# A nanobody against a Rhodovulum CBS domain protein

Target, a CBS domain protein from an unclassified Rhodovulum: MCRERPGATLREACHKLEECNVGALAVMEEGCLVGILSERDIIRRAICKGRPMDTTMVADVMTADPRTIDIDGTLSEAQTIMTEGHFRHLPVIENGEPVGILSFRDVPTEYRLMFERFNQYRESA

Starting nanobody: QVQLQESGGGSVQPGGSLTLSCAASGYTINFHRMGWFRQAPGKENEGVAAINAFGGSTTYADSVKGRFTISRDNAKDTVYLRMNSLKPEDTAIYYCASKSVLENLVEPRYYWGQGTQVTVSS

The predicted pose of the binder on its target:
Amino acid sequence: MCRERPGATLREACHKLEECNVGALAVMEEGCLVGILSERDIIRRAICKGRPMDTTMVADVMTADPRTIDIDGTLSEAQTIMTEGHFRHLPVIENGEPVGILSFRDVPTEYRLMFERFNQYRESA
Amino acid sequence: QVQLQESGGGSVQPGGSLTLSCAASGYTINFHRMGWFRQAPGKENEGVAAINAFGGSTTYADSVKGRFTISRDNAKDTVYLRMNSLKPEDTAIYYCASKSVLENLVEPRYYWGQGTQVTVSS
Repeated sequence: MCRERPGATLREACHKLEECNVGALAVMEEGCLVGILSERDIIRRAICKGRPMDTTMVADVMTADPRTIDIDGTLSEAQTIMTEGHFRHLPVIENGEPVGILSFRDVPTEYRLMFERFNQYRESA
Repeated sequence: QVQLQESGGGSVQPGGSLTLSCAASGYTINFHRMGWFRQAPGKENEGVAAINAFGGSTTYADSVKGRFTISRDNAKDTVYLRMNSLKPEDTAIYYCASKSVLENLVEPRYYWGQGTQVTVSS
């Protein structure tokens, strides 16, 4: 799981987002989930505010103490949490550990796109 | 151990019906797209039906639209393919597949089953 520390700079966080090809990072401190930082957070809370990328810390921009959902939770529960809180990202927890991030962007449902991704993984295995 | 296991395959006459089941074990399908694929002898793997994690919306291959129905029961971690009005060209090995909709995964959660044979013979 791609993650960052609260004391990292936004420059470091941007490199991590790029290297991992993800839209959000889990922010971890001493093995605990303490925040979530999205590309949108960096744009809205740092770039648009004129904050320097090399000295502004992740902790200054992240969403602290995020809501989470258990891996055994329901999609209805996830939708409620994200809608009520206006979150675009929801960390998913399994056995007390973050295992992924749910993004509330529409996933393509077009037949060709869905099945191409299944085939891609089968062939690469 | 993580596993997808298909069942319900068999032989049927044209116009007949079968229902395939795919049971997941070792994980939950709650945040997974689920799909059915098939491979006939000498042919490429073909997507048959898919059901999204969000909203449960479904997609079908044109060749099976109106005849096949995909559904899911997350409480049982099971996905179904109801196949009606079966034709000889539906003869294939049918595979269940599962792909997480989560980003930034600790580990990739992408699984395929072993396959179940469906034979439609006149």

The site spans the target's I69–L75 segment, a strand around V99–L102, the following loop, and a helical stretch from Y111 to R122. The nanobody's CDR1 lies near the first, CDR3 runs along the strand, and framework residues cover the helix. Numbering is sequential along each chain, not an antibody scheme.

Every structure and binding outcome here is computed, not measured. Each variant is built on, and compared with, the best design so far, the working design. Replaced residues belong to the binder, and their contacts to the target.

## The helical face and the strand

The first variant combines R to S at position 33 with A to K at 97. R33 grazes V107 and M114, and A97 rests on F118. It is a better predicted binder and becomes the working design. S33 brushes F118, K97 packs on it, and binder W112 gains Y121. Shedding a bulky arginine may let the helix settle closer, though neither replacement is isolated.

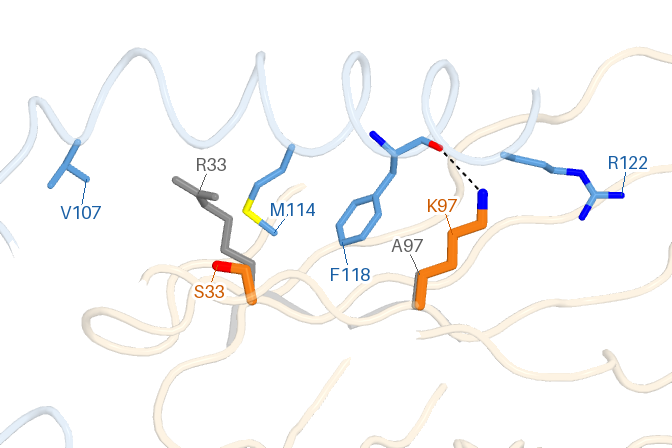
R33S and A97K near target V107, M114 and F118, with old side chains gray, new ones orange and target residues blue. Only one of the repeated predictions is pictured each time, with dashes for its possible hydrogen bonds; the text follows the consensus of the predictions, so the two can differ.

Next come T to A at position 28 and N to T at 104. T28 touches I71, while N104 sits against M1, C2, V22 and I101 and hydrogen-bonds to the C2 and A24 backbone. The result is a far poorer predicted binder, with no reliable pose. Threonine may be too short to replace the asparagine's bonds.

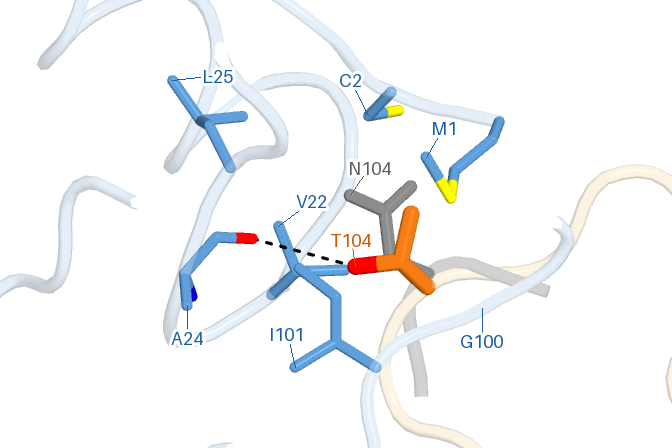
N104T among target M1, C2, V22, A24 and I101.

Three replacements follow: F to Y at position 54, T to F at 59, and K to W at 97. F54 packs on L75 and target L102, T59 skims target Y111 and F115, and K97 meets F118. This is a poorer predicted binder that cannot be placed confidently. All three side chains grow, so crowding is plausible.

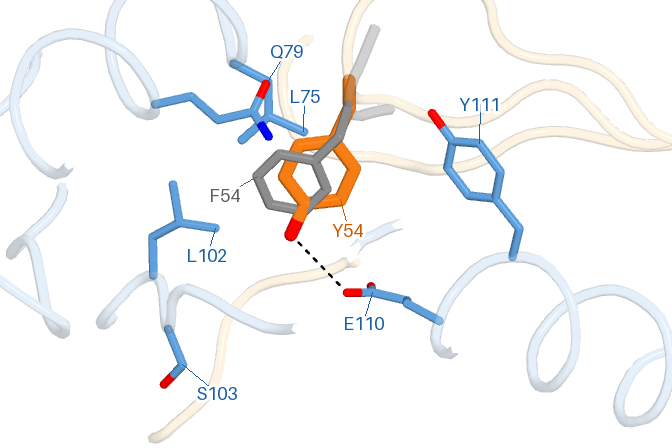
F54Y near target L75, Q79 and L102.

Another variant takes S to R at position 33, N to T at 52, and V to P at 106. S33 brushes F118, N52 hydrogen-bonds to E110, and V106 packs on M1 and V99, pairing backbones with V99. A far poorer predicted binder results, its placement uncertain. Proline lacks a backbone NH and could disrupt that pairing.

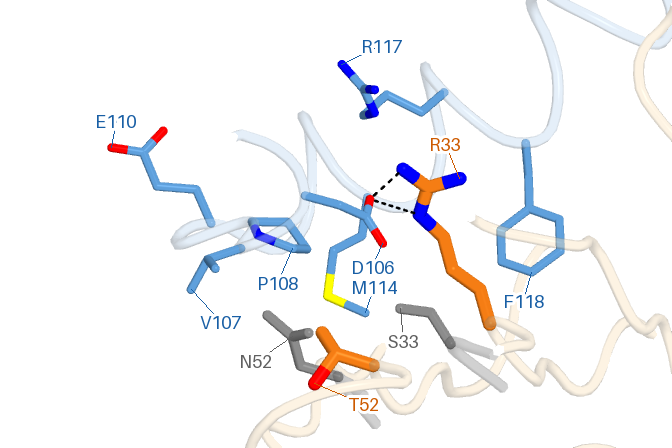
N52T and S33R near target E110, M114 and F118.

## The patch around target L75 and L102

Here the replacements are F to D at position 54, S to Y at 57, and L to G at 102. F54 covers L75 and target L102, S57 has no stable partner, and binder L102 nestles against V92 and target residues 100–102. The variant is a poorer predicted binder without a dependable pose. Removing two hydrophobic side chains probably leaves this patch uncovered.

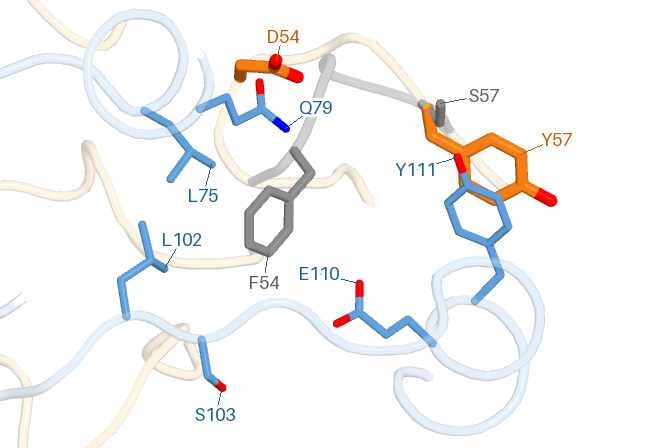
F54D and S57Y laid onto the earlier pose, near target L75, Q79 and L102.

T to I at position 28, beside I71, is paired with L to Q at 102, against V92 and the strand. This gives a far poorer predicted binder, and no trustworthy complex. Glutamine's polar amide may suit these nonpolar neighbours badly.

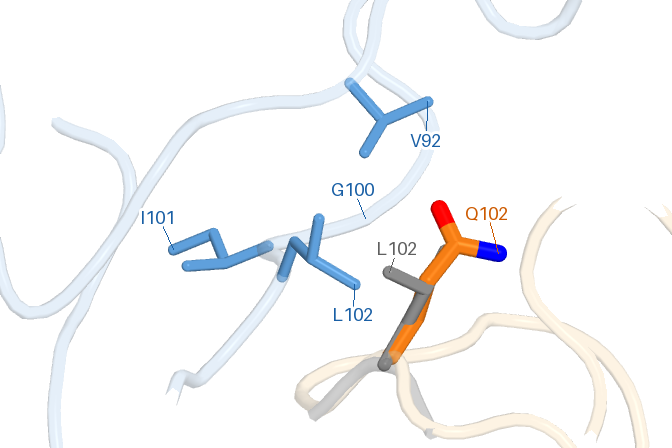
L102Q against target V92, G100, I101 and L102.

The next set is F to Y at position 31, G to R at 55, and K to A at 97. F31 touches I69, I71 and target L102, G55 has no lasting contact, and K97 lies on F118. It is a better predicted binder, and all three are carried forward.

The pose shifts. Y31 packs on I71, L75 and target L102 and bonds to the I71 backbone, while R55 packs on Q79 and bonds to T80 and the S76 backbone. Binder S33 gains a bond to E110, while binder T28, N30 and A97 lose contacts. The added hydrogen bonds may outweigh those losses.

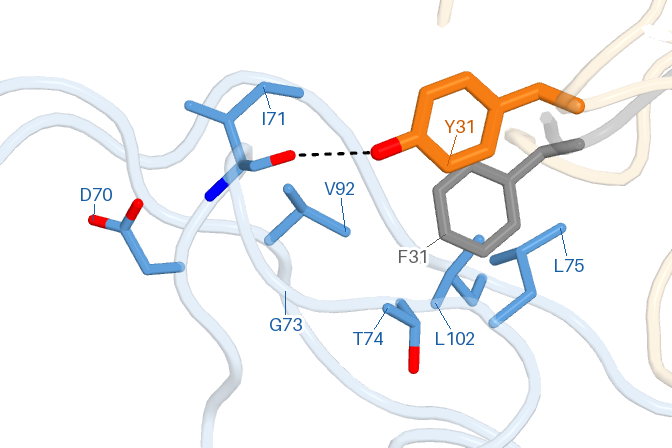
F31Y near target I71, G73, L75 and L102.

## The loop from target S103 into the helix

This variant carries A to R at position 50, V to M at 101, and Y to N at 110. A50 touches target Y111, V101 pairs backbones with S103, and Y110 lies on M114 and R117. It is a far poorer predicted binder, with no convincing pose. Arginine may crowd the helix, and asparagine offers less packing surface than tyrosine.

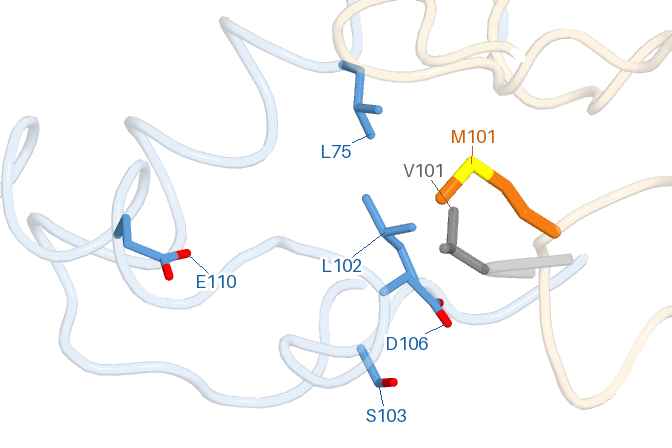
V101M near target L102, S103 and D106.

S to A at both positions 33 and 57 accompanies E to L at 103. S33 bonds to E110 and S57 touches V107. E103 forms a salt bridge with R105, bonds to S103 and the G23 backbone, and pairs backbones with I101. The outcome is a far poorer predicted binder. Both alanines still pack, and L103 keeps the I101 pairing, but the side-chain bonds vanish, as do backbone bonds from binder Y31 and R55. Packing alone apparently does not compensate.

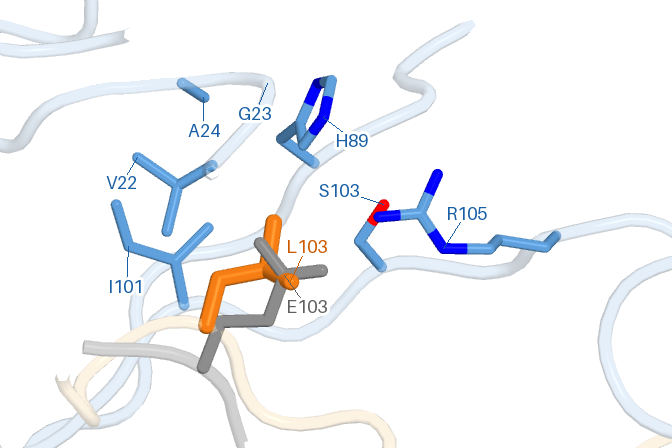
E103L near target G23, I101, S103 and R105.

Next are G to S at position 35, T to I at 59, and V to T at 101. G35 grazes M114, T59 packs on V107 and target Y111, and V101 pairs with S103. These make a far poorer predicted binder whose pose is unresolved. The earlier contacts do not explain so large an effect.

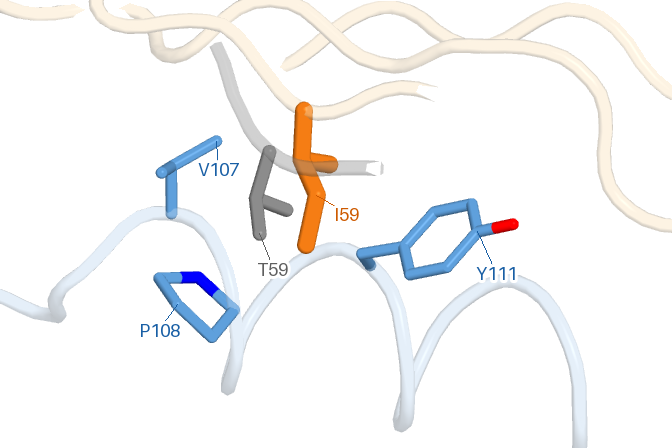
T59I near target V107, P108 and Y111.

N to S at position 52, which touches V107, comes with Y to A at 110, which covers M114 and R117. This too is a far poorer predicted binder, lacking a credible pose. Losing the ring against the helix is a plausible cause.

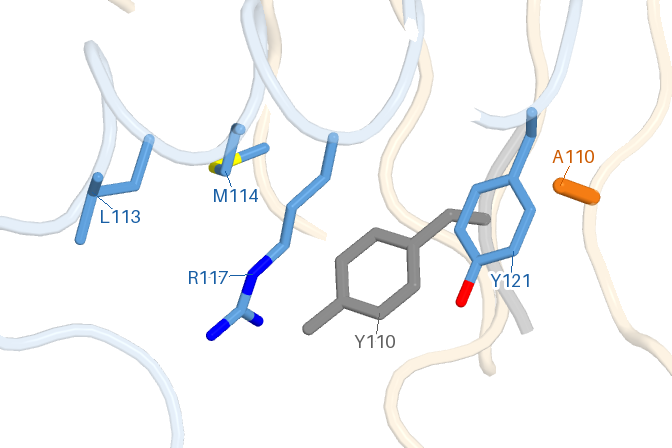
Y110A near target M114, R117 and Y121.

N to S at position 52 returns, now with K to E at 99 and S to L at 100. N52 touches V107, and S100 has no steady partner. K99 packs on E110, L113 and M114 and forms a salt bridge with E110, but sits near positively charged R105. The variant is a better predicted binder and takes over as the working design.

The pose moves again. S52 bonds to D106, E99 forms a salt bridge with R117, and L100 remains free. Binder N30 and Y31 now bond to the G73 backbone, while the Y31 bond to I71 and the S33 bond to E110 disappear. Reversing the charge may suit the nearby arginines. Serine 52 is evidently tolerated here, which points toward the tyrosine loss in the preceding variant.

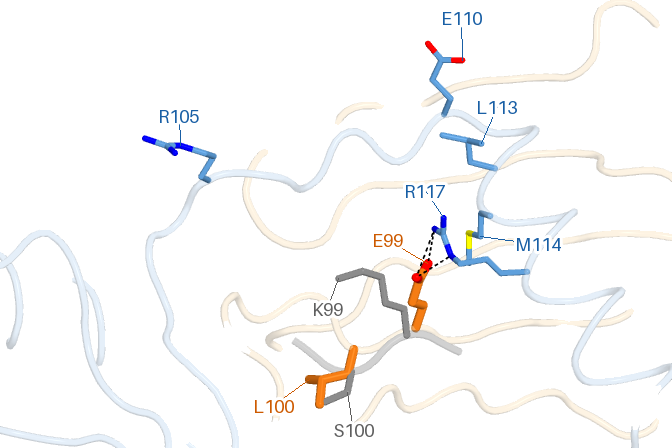
K99E and S100L near target R105, E110 and R117.

## Around target D106, G73 and V99

The replacements are now S to G at position 33, R to K at 55, and V to I at 106. S33 skims T109 and M114, R55 packs on D106 and bonds to it through its own backbone, and V106 meets M1 and V99. This is a poorer predicted binder. The contacts scarcely change and offer no clear explanation.

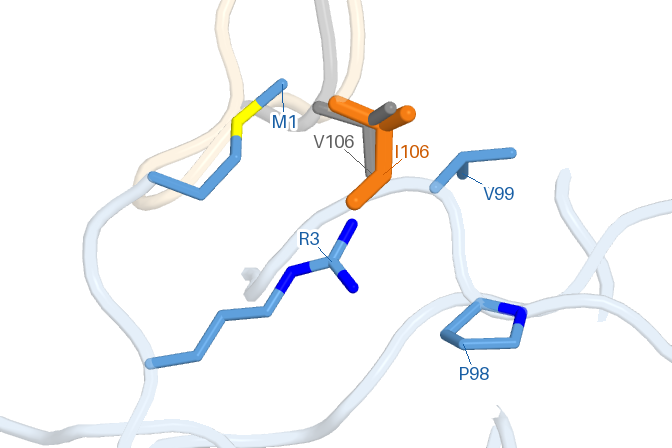
V106I near target M1, P98 and V99.

Y to H at position 31 joins R to Y at 55 and E to D at 103. Y31 packs on I71, L75 and target L102 and bonds to G73, R55 holds D106, and E103 pairs with I101. A far poorer predicted binder emerges. Y55 keeps D106 and adds a bond to the F104 backbone, and D103 gains a salt bridge with R105. H31, however, retains only target L102, and binder L102 loses I101. The lost hydrophobic packing probably outweighs the polar gains.

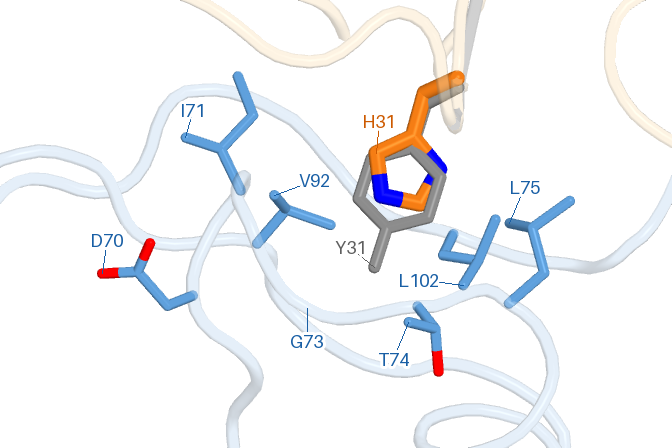
Y31H near target I71, G73, L75 and L102.

Then come N to Q at position 30, F to Y at 54, and L to N at 102. N30 bonds to the D72 and G73 backbone, F54 spans L75, target L102 and F104–D106, and binder L102 lies against V92 and the strand. The combination is a far poorer predicted binder with no secure placement. Again, polar groups on the hydrophobic patch may be responsible.

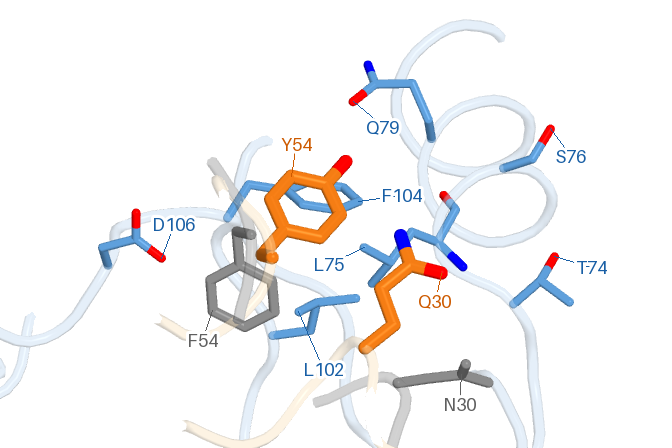
F54Y and N30Q laid onto the earlier pose, near target L75, L102, F104 and D106.

A further variant has T to S at position 28, L to D at 105, and Y to H at 111. T28 bonds to the I71 backbone and touches D72, L105 brushes M1, V99 and G100, and binder Y111 grazes F118. It is a far poorer predicted binder, with an uncertain pose. Such light contacts explain little, though the CDR3 replacements might alter the loop's shape.

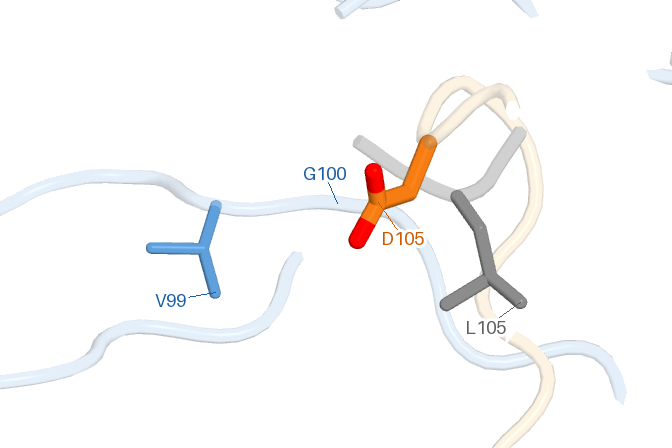
L105D beside target V99 and G100.

Y to F at position 31 is combined with F to E at 54 and P to F at 108. Y31 bonds to G73 beside the hydrophobic patch, F54 reaches from L75 to D106, and P108 skims Y121. This is a far poorer predicted binder. F31 packs widely but loses the bond, E54 keeps only F104, F108 finds no partner, and binder R55 loses its D106 bond. Uncovering the patch at position 54 likely contributes.

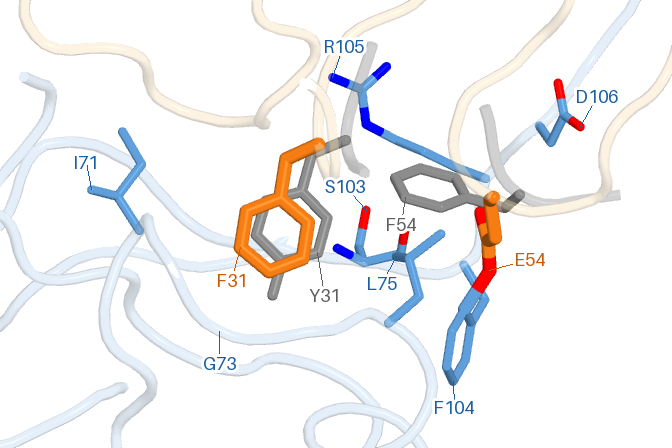
Y31F and F54E near target G73, L75, F104 and D106.

## The interface as a whole

The best design overall carries F31Y, R33S, N52S, G55R, K99E and S100L, with position 97 back at alanine. It is a far better predicted binder than the start, and its modelled interface is moderately confident.

Final nanobody: QVQLQESGGGSVQPGGSLTLSCAASGYTINYHSMGWFRQAPGKENEGVAAISAFRGSTTYADSVKGRFTISRDNAKDTVYLRMNSLKPEDTAIYYCASELVLENLVEPRYYWGQGTQVTVSS

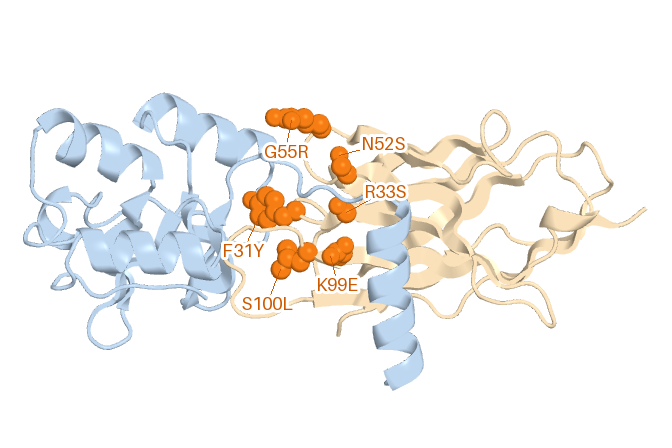
The final complex, with the target pale blue, the binder pale orange and side chains differing from the start as orange spheres.

Replacements always came in groups, so individual preferences are inferences. The predictions favor covering the target's I71, L75, V92 and L102 with binder Y31, F54 and L102, the tyrosine also bonding to nearby backbone. They favor CDR3 pairing with the target strand through binder E103 and V106, with N104 bonding to the C2 and A24 backbone. On the target's helical face, they favor aromatic packing from binder F37, Y110 and W112. Around the edges, they favor binder N30 bonding to target D72 and G73, S52 and R55 meeting target D106, E99 facing target R117, and R109 facing target E94.

The changes they suggest avoiding are polar or smaller residues at binder positions 54 and 102, loss of the ring at 110, and proline in the strand pairing.